Fitting a nanobody to dihydrofolate reductase

A binder at this site on dihydrofolate reductase from Chloroflexota faces two kinds of chemistry at once. The target's loops and helices present aromatic and aliphatic side chains, which favor being shielded from water, right beside arginines and lysines, which need water or a polar partner. A nanobody has to cover the first kind without stranding the second.

The target sequence is: MKLSILVAMDEREGIGWRNRVPWYLPDDLKRFKQLTMGHHIIVGRKTFESIGRPLVGRRMIVLSRSQHAALAQEVVWADSLEKALTICRVAGENEVFIAGGAEVFRAALPLVQKLYVTRVLTVVEADTFFPPWEEREWQIVFRCYHPADEKHAYAFEFIDYIRQGL

The starting nanobody is: QVKLEESGGGLVQAGRSLRLSCAASEHLSSLYVMGWFRQAPGKERESVAVIVVLNDKASYADSVKGRFTISRDNAKKTLYLQMNSLKPEDTAVYYCAAGYSYFDDDWSWGQGTQVTVSS

Co-folded model of the target and the binder:
Amino acid sequence: MKLSILVAMDEREGIGWRNRVPWYLPDDLKRFKQLTMGHHIIVGRKTFESIGRPLVGRRMIVLSRSQHAALAQEVVWADSLEKALTICRVAGENEVFIAGGAEVFRAALPLVQKLYVTRVLTVVEADTFFPPWEEREWQIVFRCYHPADEKHAYAFEFIDYIRQGL
Amino acid sequence: QVKLEESGGGLVQAGRSLRLSCAASEHLSSLYVMGWFRQAPGKERESVAVIVVLNDKASYADSVKGRFTISRDNAKKTLYLQMNSLKPEDTAVYYCAAGYSYFDDDWSWGQGTQVTVSS
Repeated sequence: MKLSILVAMDEREGIGWRNRVPWYLPDDLKRFKQLTMGHHIIVGRKTFESIGRPLVGRRMIVLSRSQHAALAQEVVWADSLEKALTICRVAGENEVFIAGGAEVFRAALPLVQKLYVTRVLTVVEADTFFPPWEEREWQIVFRCYHPADEKHAYAFEFIDYIRQGL
Repeated sequence: QVKLEESGGGLVQAGRSLRLSCAASEHLSSLYVMGWFRQAPGKERESVAVIVVLNDKASYADSVKGRFTISRDNAKKTLYLQMNSLKPEDTAVYYCAAGYSYFDDDWSWGQGTQVTVSS
């Protein structure tokens, strides 16, 4: 089972402000949907709360130390990343996506084999950042530039990384 | 879901101005993104202007840049579209729409308001 991170970040690795994504990039959202459709997505509680509801066609696992009775029936709770990964393995999952927030990224980063990065070619005000990582420890296997246009206030790049092997 | 109600449409002469309003059923800070869309007869709905609520960063269709301005008033729970230098090509039904999060692809939509620009 492959564990992957999927994240959009600015040029200073900012990922959020006040529990919100600080841009609207519909073609990034389209790629996110295409990559994750039919797969498990692991998110922290705050990230799930900002989404507001389960994502259609994806199996969401929400990391939280406690469950809330008002949660949607379509999500699974886990009190640890390891429990969430076990759930995915038992279900026969072949690729699990970690989609945030910062604490979940930090816990997952040592374990993941692949990063799907959207690099937003700007600097925005941010209070939440991707955890420290050494880009040179990773090999770029895909890179695609997307210009700013009438639907996108910022240019961005899709950059896929795999962990460097020998 | 948020309920959205557009107003301010009508018949207007080319070169004139019009301001559309979109009243929301809840405080705009609870929304992530809002926008104006339009659909002319026989055409697909297109984005006109979109604003990210968190930082007021907006994007505009090339056909309206420099003429249209998206804005909001949090106290009135209202999104605006100021439309200046109107052209017959701007004739369409204009829709207000909003989403709660970046990942939300099931936005809430208003019923639309007709804008007709006469030459």

Residues are numbered sequentially along each chain, with no antibody numbering scheme. All structures and binding effects here are computed, reflecting a prediction model's view of the interface rather than any measurement. Each candidate changes the nanobody and is compared with the parent sequence, the best design up to that point.

The first candidate, K57V in the CDR2 loop, outperforms the starting design in silico. The lysine lies against target A153 and Y154, while the valine keeps only Y154. A compact hydrophobic group may cover that ring without the cost of confining a long, charged side chain. V57 joins the parent sequence.

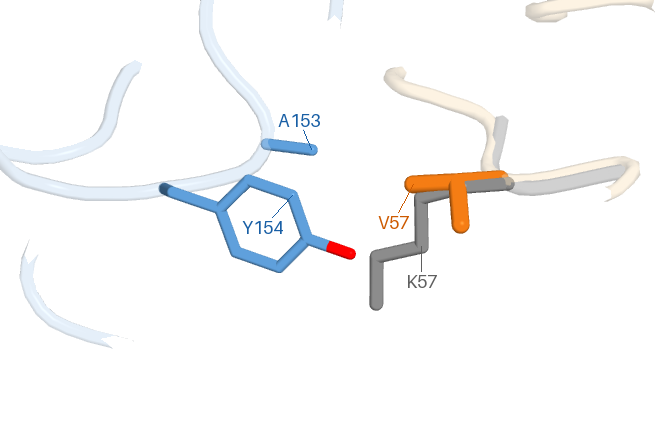
K57V beside target A153 and Y154, with the old side chain in gray, the new one in orange and target residues in blue. Dashes in these pictures mark polar contacts in a single prediction; the text goes by what most predictions agree on, which may be fewer bonds.

A58D+S59P+D104E brings a large predicted loss. In the parent sequence, CDR2 residue A58 grazes target A153, S59 rests against it, and D104 in CDR3 forms a salt bridge with target R53. The candidate cannot be placed reliably on the target. Proline could distort the CDR2 strand, but the three changes cannot be judged separately, and none is kept.

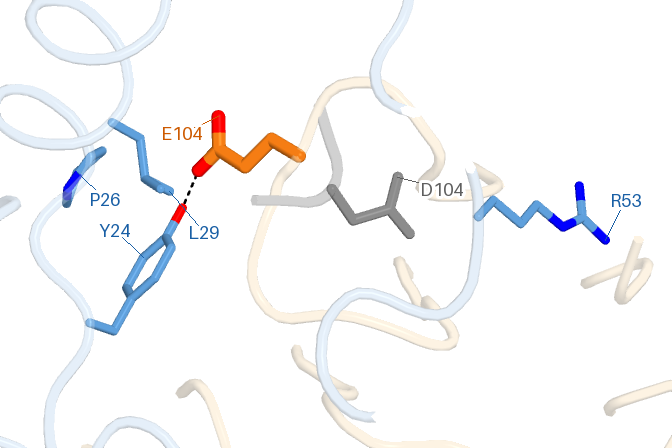
D104E with target Y24, P26, L29 and R53.

G99L+F103L+D106Q, all in CDR3, is predicted to bind more tightly. L99 just reaches target Y24, where glycine has no steady contact. L103 keeps the phenylalanine's contacts with target F32 and I51 but gives up L29 and L55, and Q106 lies against target R53, which the aspartate only brushes. Nearby, binder Y32, V52 and L54 add packing along the target loop from R20 to W23, though some hydrogen bonds disappear. A closer overall fit may explain the gain, with no single change isolated. All three carry forward.

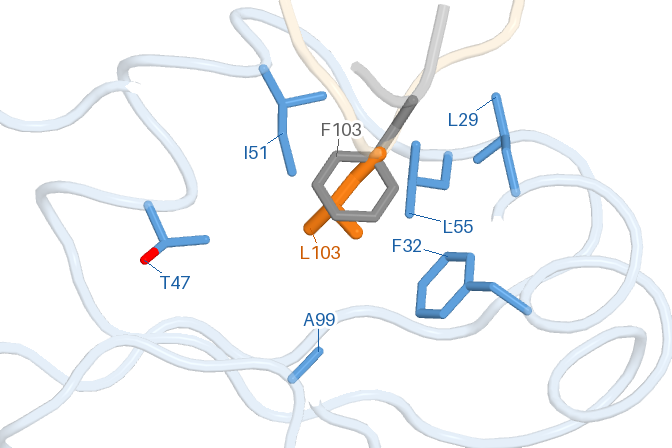
F103L among target L29, F32, I51 and L55.

N55Y+L103F+D104S underperforms badly in silico and is dropped. It removes the CDR2 asparagine that hydrogen-bonds to the backbone of target P22 and the aspartate that pairs with target R53, and no trustworthy complex emerges. Phenylalanine at 103 is tolerated in earlier designs, so suspicion falls on the other two changes or on the combination.

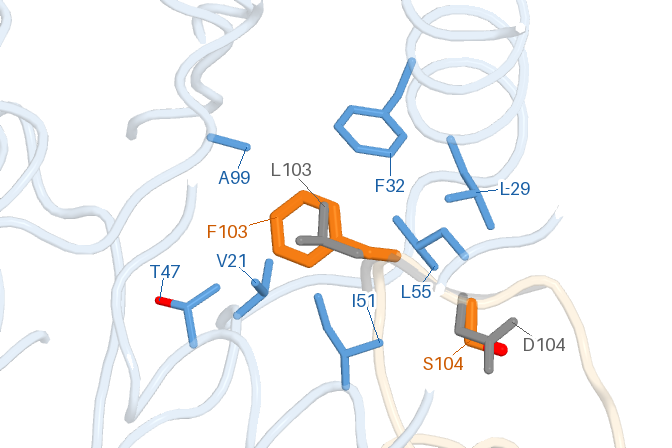
L103F+D104S with target L29, F32, I51 and L55.

L54V in CDR2 gives a predicted gain. Leucine touches target W17, R20 and P22, and the smaller valine keeps these while adding R18. Elsewhere, binder Y102 gains a hydrogen bond to the backbone of target A99 and binder L103 reaches target L55, while binder L31 loses its backbone bond to target R20. The shorter side chain may let the nanobody seat more closely. V54 enters the parent sequence.

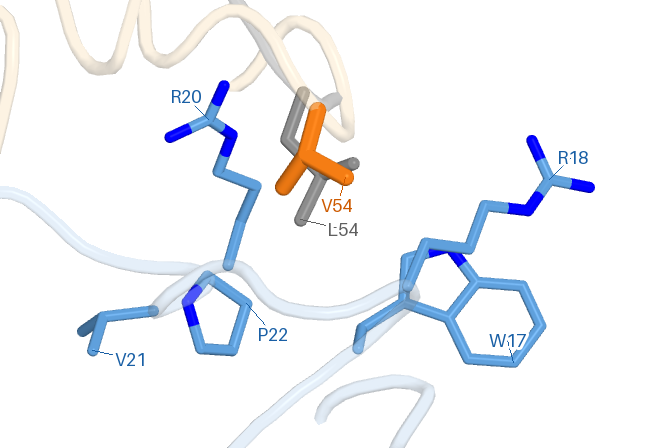
L54V against target W17, R18, R20 and P22.

With Y102F in CDR3, predicted binding is about the same. Removing the hydroxyl ends the hydrogen bond to the backbone of target A99, but the ring stays on target V21 and also meets T47. This suggests that the bond is dispensable while the ring remains packed. The parent sequence keeps tyrosine.

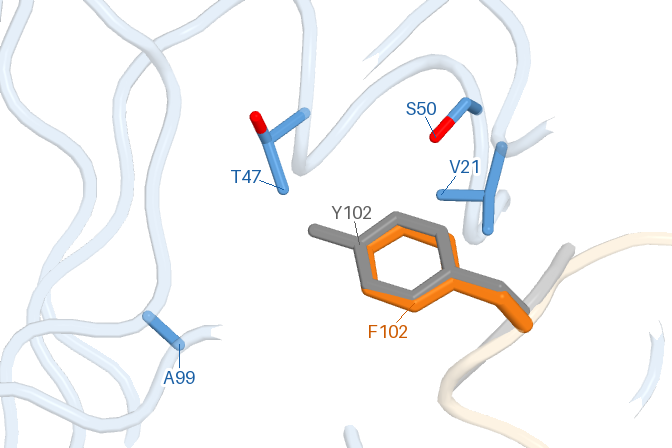
Y102F near target V21, T47, S50 and A99.

The CDR1 change L31R is predicted to bind more weakly and is not kept. Both side chains only skim target R20, but neighboring binder S29 loses its backbone hydrogen bond to that arginine. Placing another positive charge near R20 may unsettle the loop, although the direct contacts explain little.

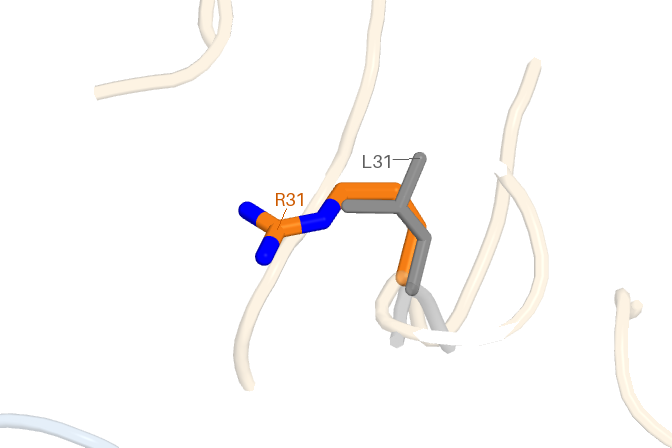
L31R, with no target residue close enough to be drawn.

V54E produces a large predicted loss. Glutamate hydrogen-bonds to target W17 and still touches W17 and R20, but it leaves R18 and P22. Binder V57 also parts from target Y154, and binder Y102 from target A99. Despite the nearby arginines, this spot seems to suit a compact nonpolar group better than an acid, so valine stays.

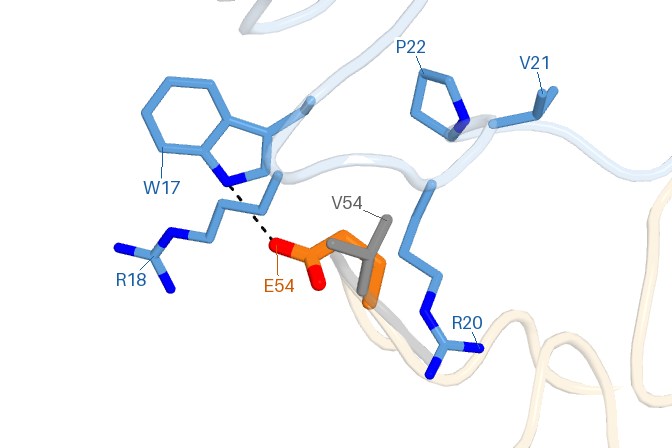
V54E with target W17, R18, R20 and P22.

S29T+S101T+L103D comes out roughly level with the parent sequence in silico. In CDR1, T29 loses the backbone bond to target R20. In CDR3, T101 keeps the contact with target I51 and adds a hydrogen bond to its backbone, while D103 trades the hydrophobic patch of target F32, I51 and L55 for a salt bridge with target R58. Binder D104 switches from target R53 to a hydrogen bond with target Y24. The new polar contacts may offset the losses, but the changes are not adopted.

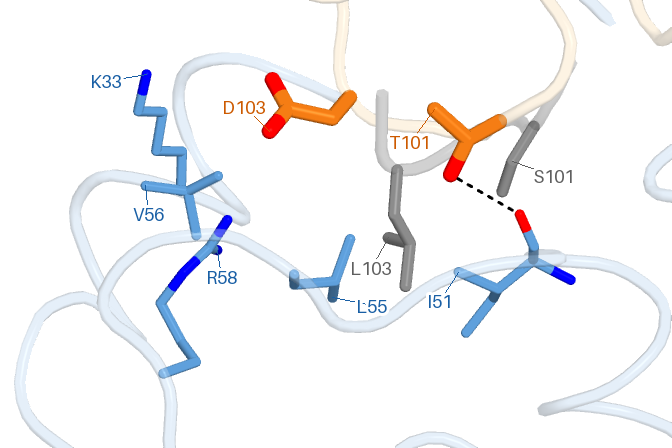
L103D+S101T near target I51, L55 and R58, with the old binder laid onto the new pose.

V52F in CDR2 underperforms by a wide margin in silico. Valine nestles against target P22, W23 and Y24, whereas the phenylalanine version finds no dependable placement. There is probably too little room for a ring against this loop, and the change is discarded.

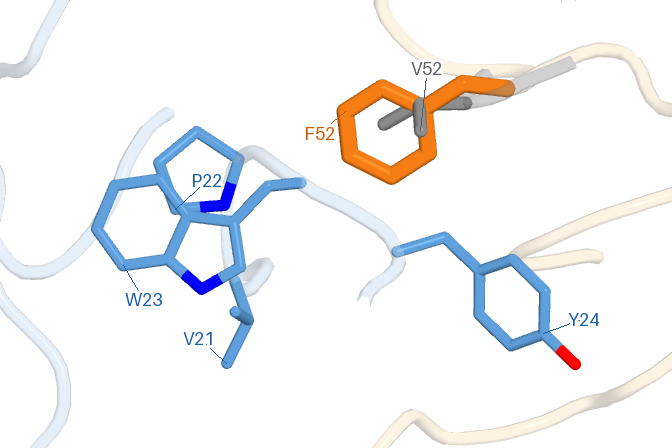
V52F beside target V21, P22, W23 and Y24.

V33K in CDR1 is predicted to bind far more weakly. Valine sits against target Y24, a ring also contacted by binder Y32, V50, V52, L99 and W107. With lysine, the modelled complex is too uncertain to read. A long, charged side chain plausibly disrupts this largely nonpolar cluster, and V33 remains.

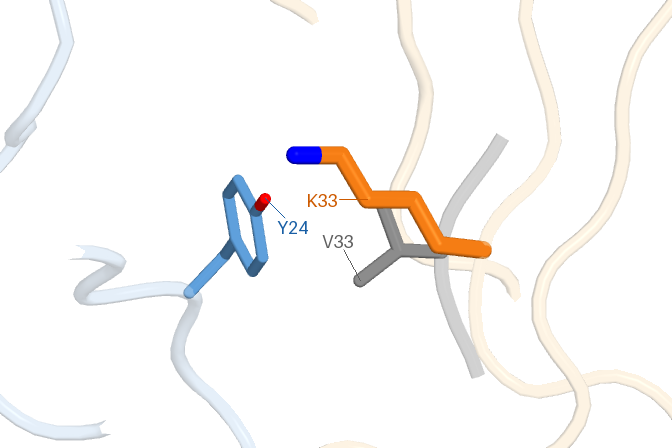
V33K next to target Y24.

For V52P, the predicted loss is large. Proline retains only a glancing contact with target Y24 in place of valine's packing from P22 through Y24. The effect spreads, as binder S30, V54 and V57 lose contacts with target R20, R18 and Y154, respectively. With both phenylalanine and proline faring poorly, hydrophobicity alone seems insufficient here, and valine's shape and backbone preferences probably matter. Valine is retained.

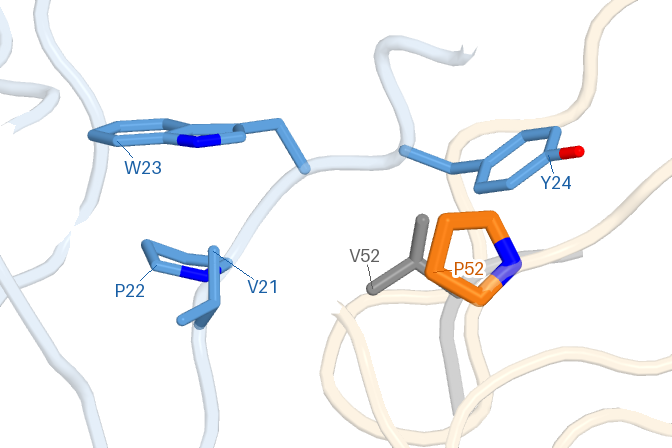
V52P with target V21, P22, W23 and Y24.

S101N in CDR3 makes no clear difference to predicted binding. Asparagine keeps serine's contact with target I51, and it also touches and hydrogen-bonds to target S50. An added hydrogen bond may be worth little when it replaces bonds to water. The parent sequence keeps serine.

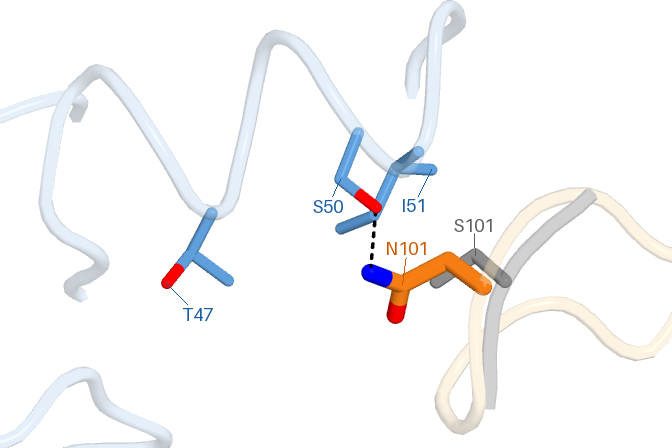
S101N near target T47, S50 and I51.

D105E, also in CDR3, about matches the parent sequence in silico. Aspartate lies against target K33 and pairs with its charge, while the longer glutamate pairs with target R58 instead. One salt bridge appears to substitute for the other, and D105 stays.

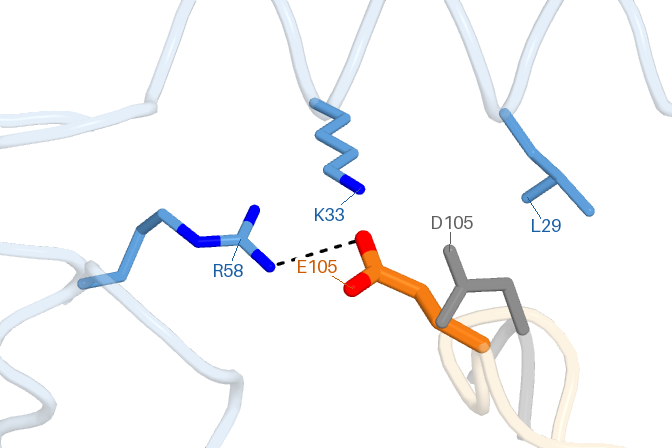
D105E with target L29, K33 and R58.

S30A+Y32R+V52A leads to a steep predicted loss and is set aside. In the parent sequence, the backbone of CDR1 residue S30 bonds to target R20. Binder Y32 lies along target V21, W23 and Y24 and hydrogen-bonds to the W23 backbone, while binder V52 covers the same loop. The candidate has no credible docked structure. Replacing the ring with a charge while shrinking the valine probably undermines the hold on this loop, though each change's share is unknown.

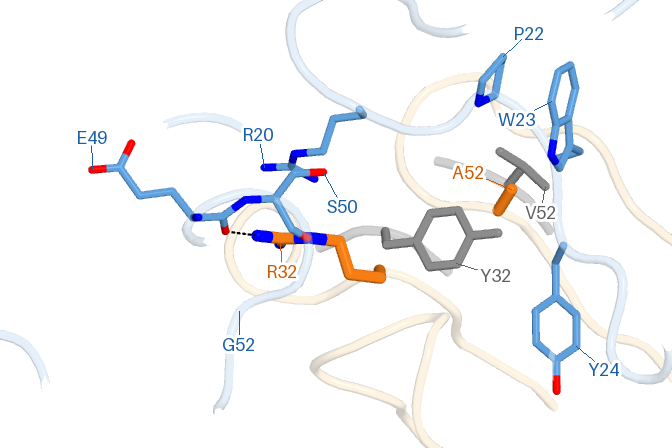
Y32R+V52A around target R20, P22, W23 and Y24.

V33N+L99E+Q106E falls far short of the parent sequence in silico. N33 still meets target Y24, but E99 hardly reaches it, and E106 nearly loses touch with target R53. Binder Y32 shifts from target W23 toward R20 and V21. Making the surroundings of Y24 more polar is a likely cause, although these changes are not separated here. None carries forward.

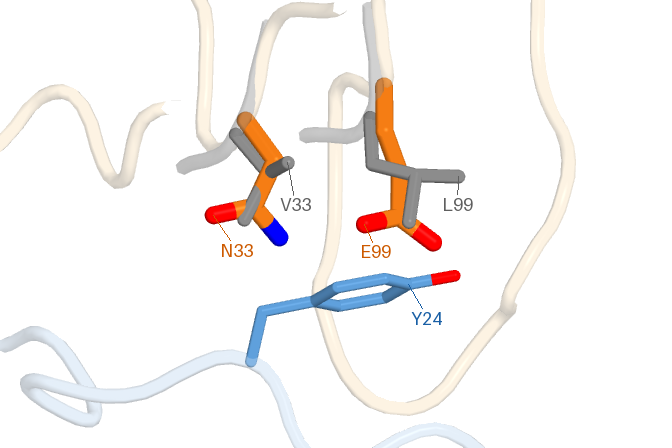
V33N+L99E beside target Y24.

Q106E alone leaves predicted binding essentially unchanged. Glutamine's packing against target R53 becomes a salt bridge with no evident benefit, so glutamine stays. This points to the changes at 33 and 99 as the likelier source of the previous candidate's loss.

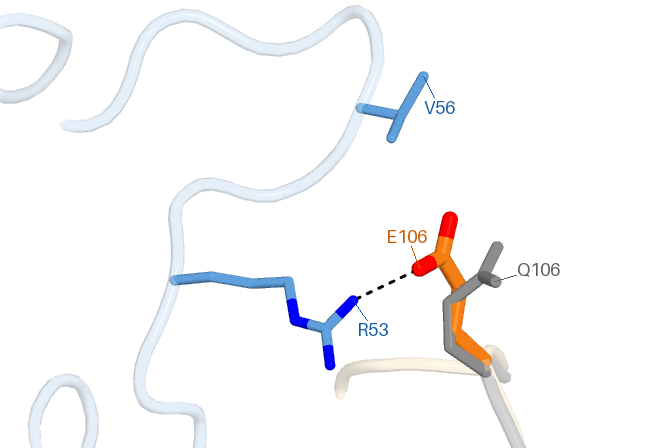
Q106E near target R53 and V56.

L99Y in CDR3 is predicted to bind more weakly. Tyrosine keeps leucine's contact with target Y24 and adds L29, and binder S101 and Y102 pick up contacts with target I51 and L29, respectively. However, binder V54 loses target R18, and Y102 loses its bond to target A99. The larger ring may nudge the nanobody out of its better seating, and leucine is kept.

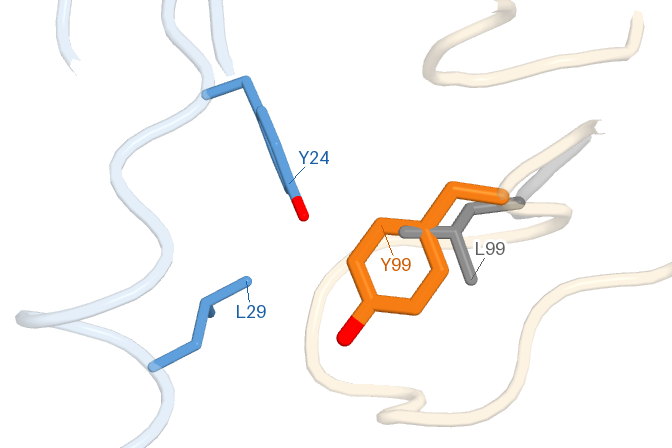
L99Y with target Y24 and L29.

The best design overall is therefore K57V+G99L+F103L+D106Q+L54V. It far outperforms the starting nanobody in silico, and its interface is predicted with confidence.

Its sequence is: QVKLEESGGGLVQAGRSLRLSCAASEHLSSLYVMGWFRQAPGKERESVAVIVVVNDVASYADSVKGRFTISRDNAKKTLYLQMNSLKPEDTAVYYCAALYSYLDDQWSWGQGTQVTVSS

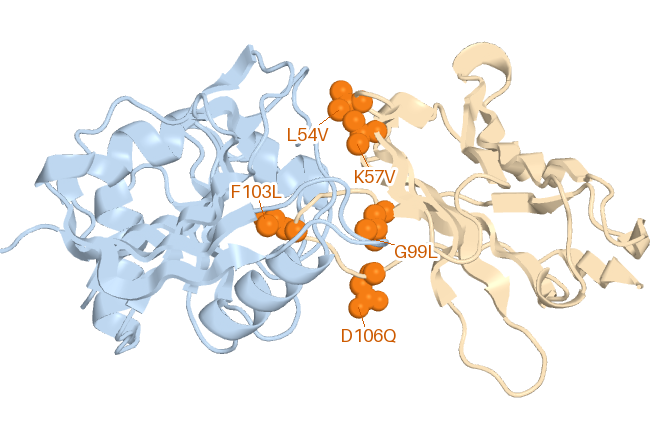
The whole final complex, with the target in pale blue, the binder in pale orange and the side chains that differ from the start as orange spheres.

The predictions favor, above all, a close and mostly nonpolar fit to the target loop from W17 to Y24. Binder Y32, V33, V52 and L99 gather around target Y24, supported by the untested V50 and W107. Valine is the preferred side chain among those tried at binder 33, 52 and 54, and also at 57, where it meets target Y154. At binder 99, leucine does better than tyrosine.

The CDR3 contacts around the target's helices and basic residues appear more forgiving. The predictions accept small polar side chains at binder 101, tyrosine or phenylalanine at 102, either acid at 105, and glutamine or glutamate at 106. Leucine at 103 covers target F32, I51 and L55, though aspartate is tolerated alongside other changes. Binder N55 and D104 are prudent to keep, but the evidence comes only from combined changes.

What the predictions disfavor is lysine at binder 33, glutamate at 54, arginine at 31, aromatic bulk at 52 or 99, and proline at 52. Extra hydrogen bonds and salt bridges bring no clear predicted gain by themselves, so the first priority is a nonpolar side chain of the size that each space allows.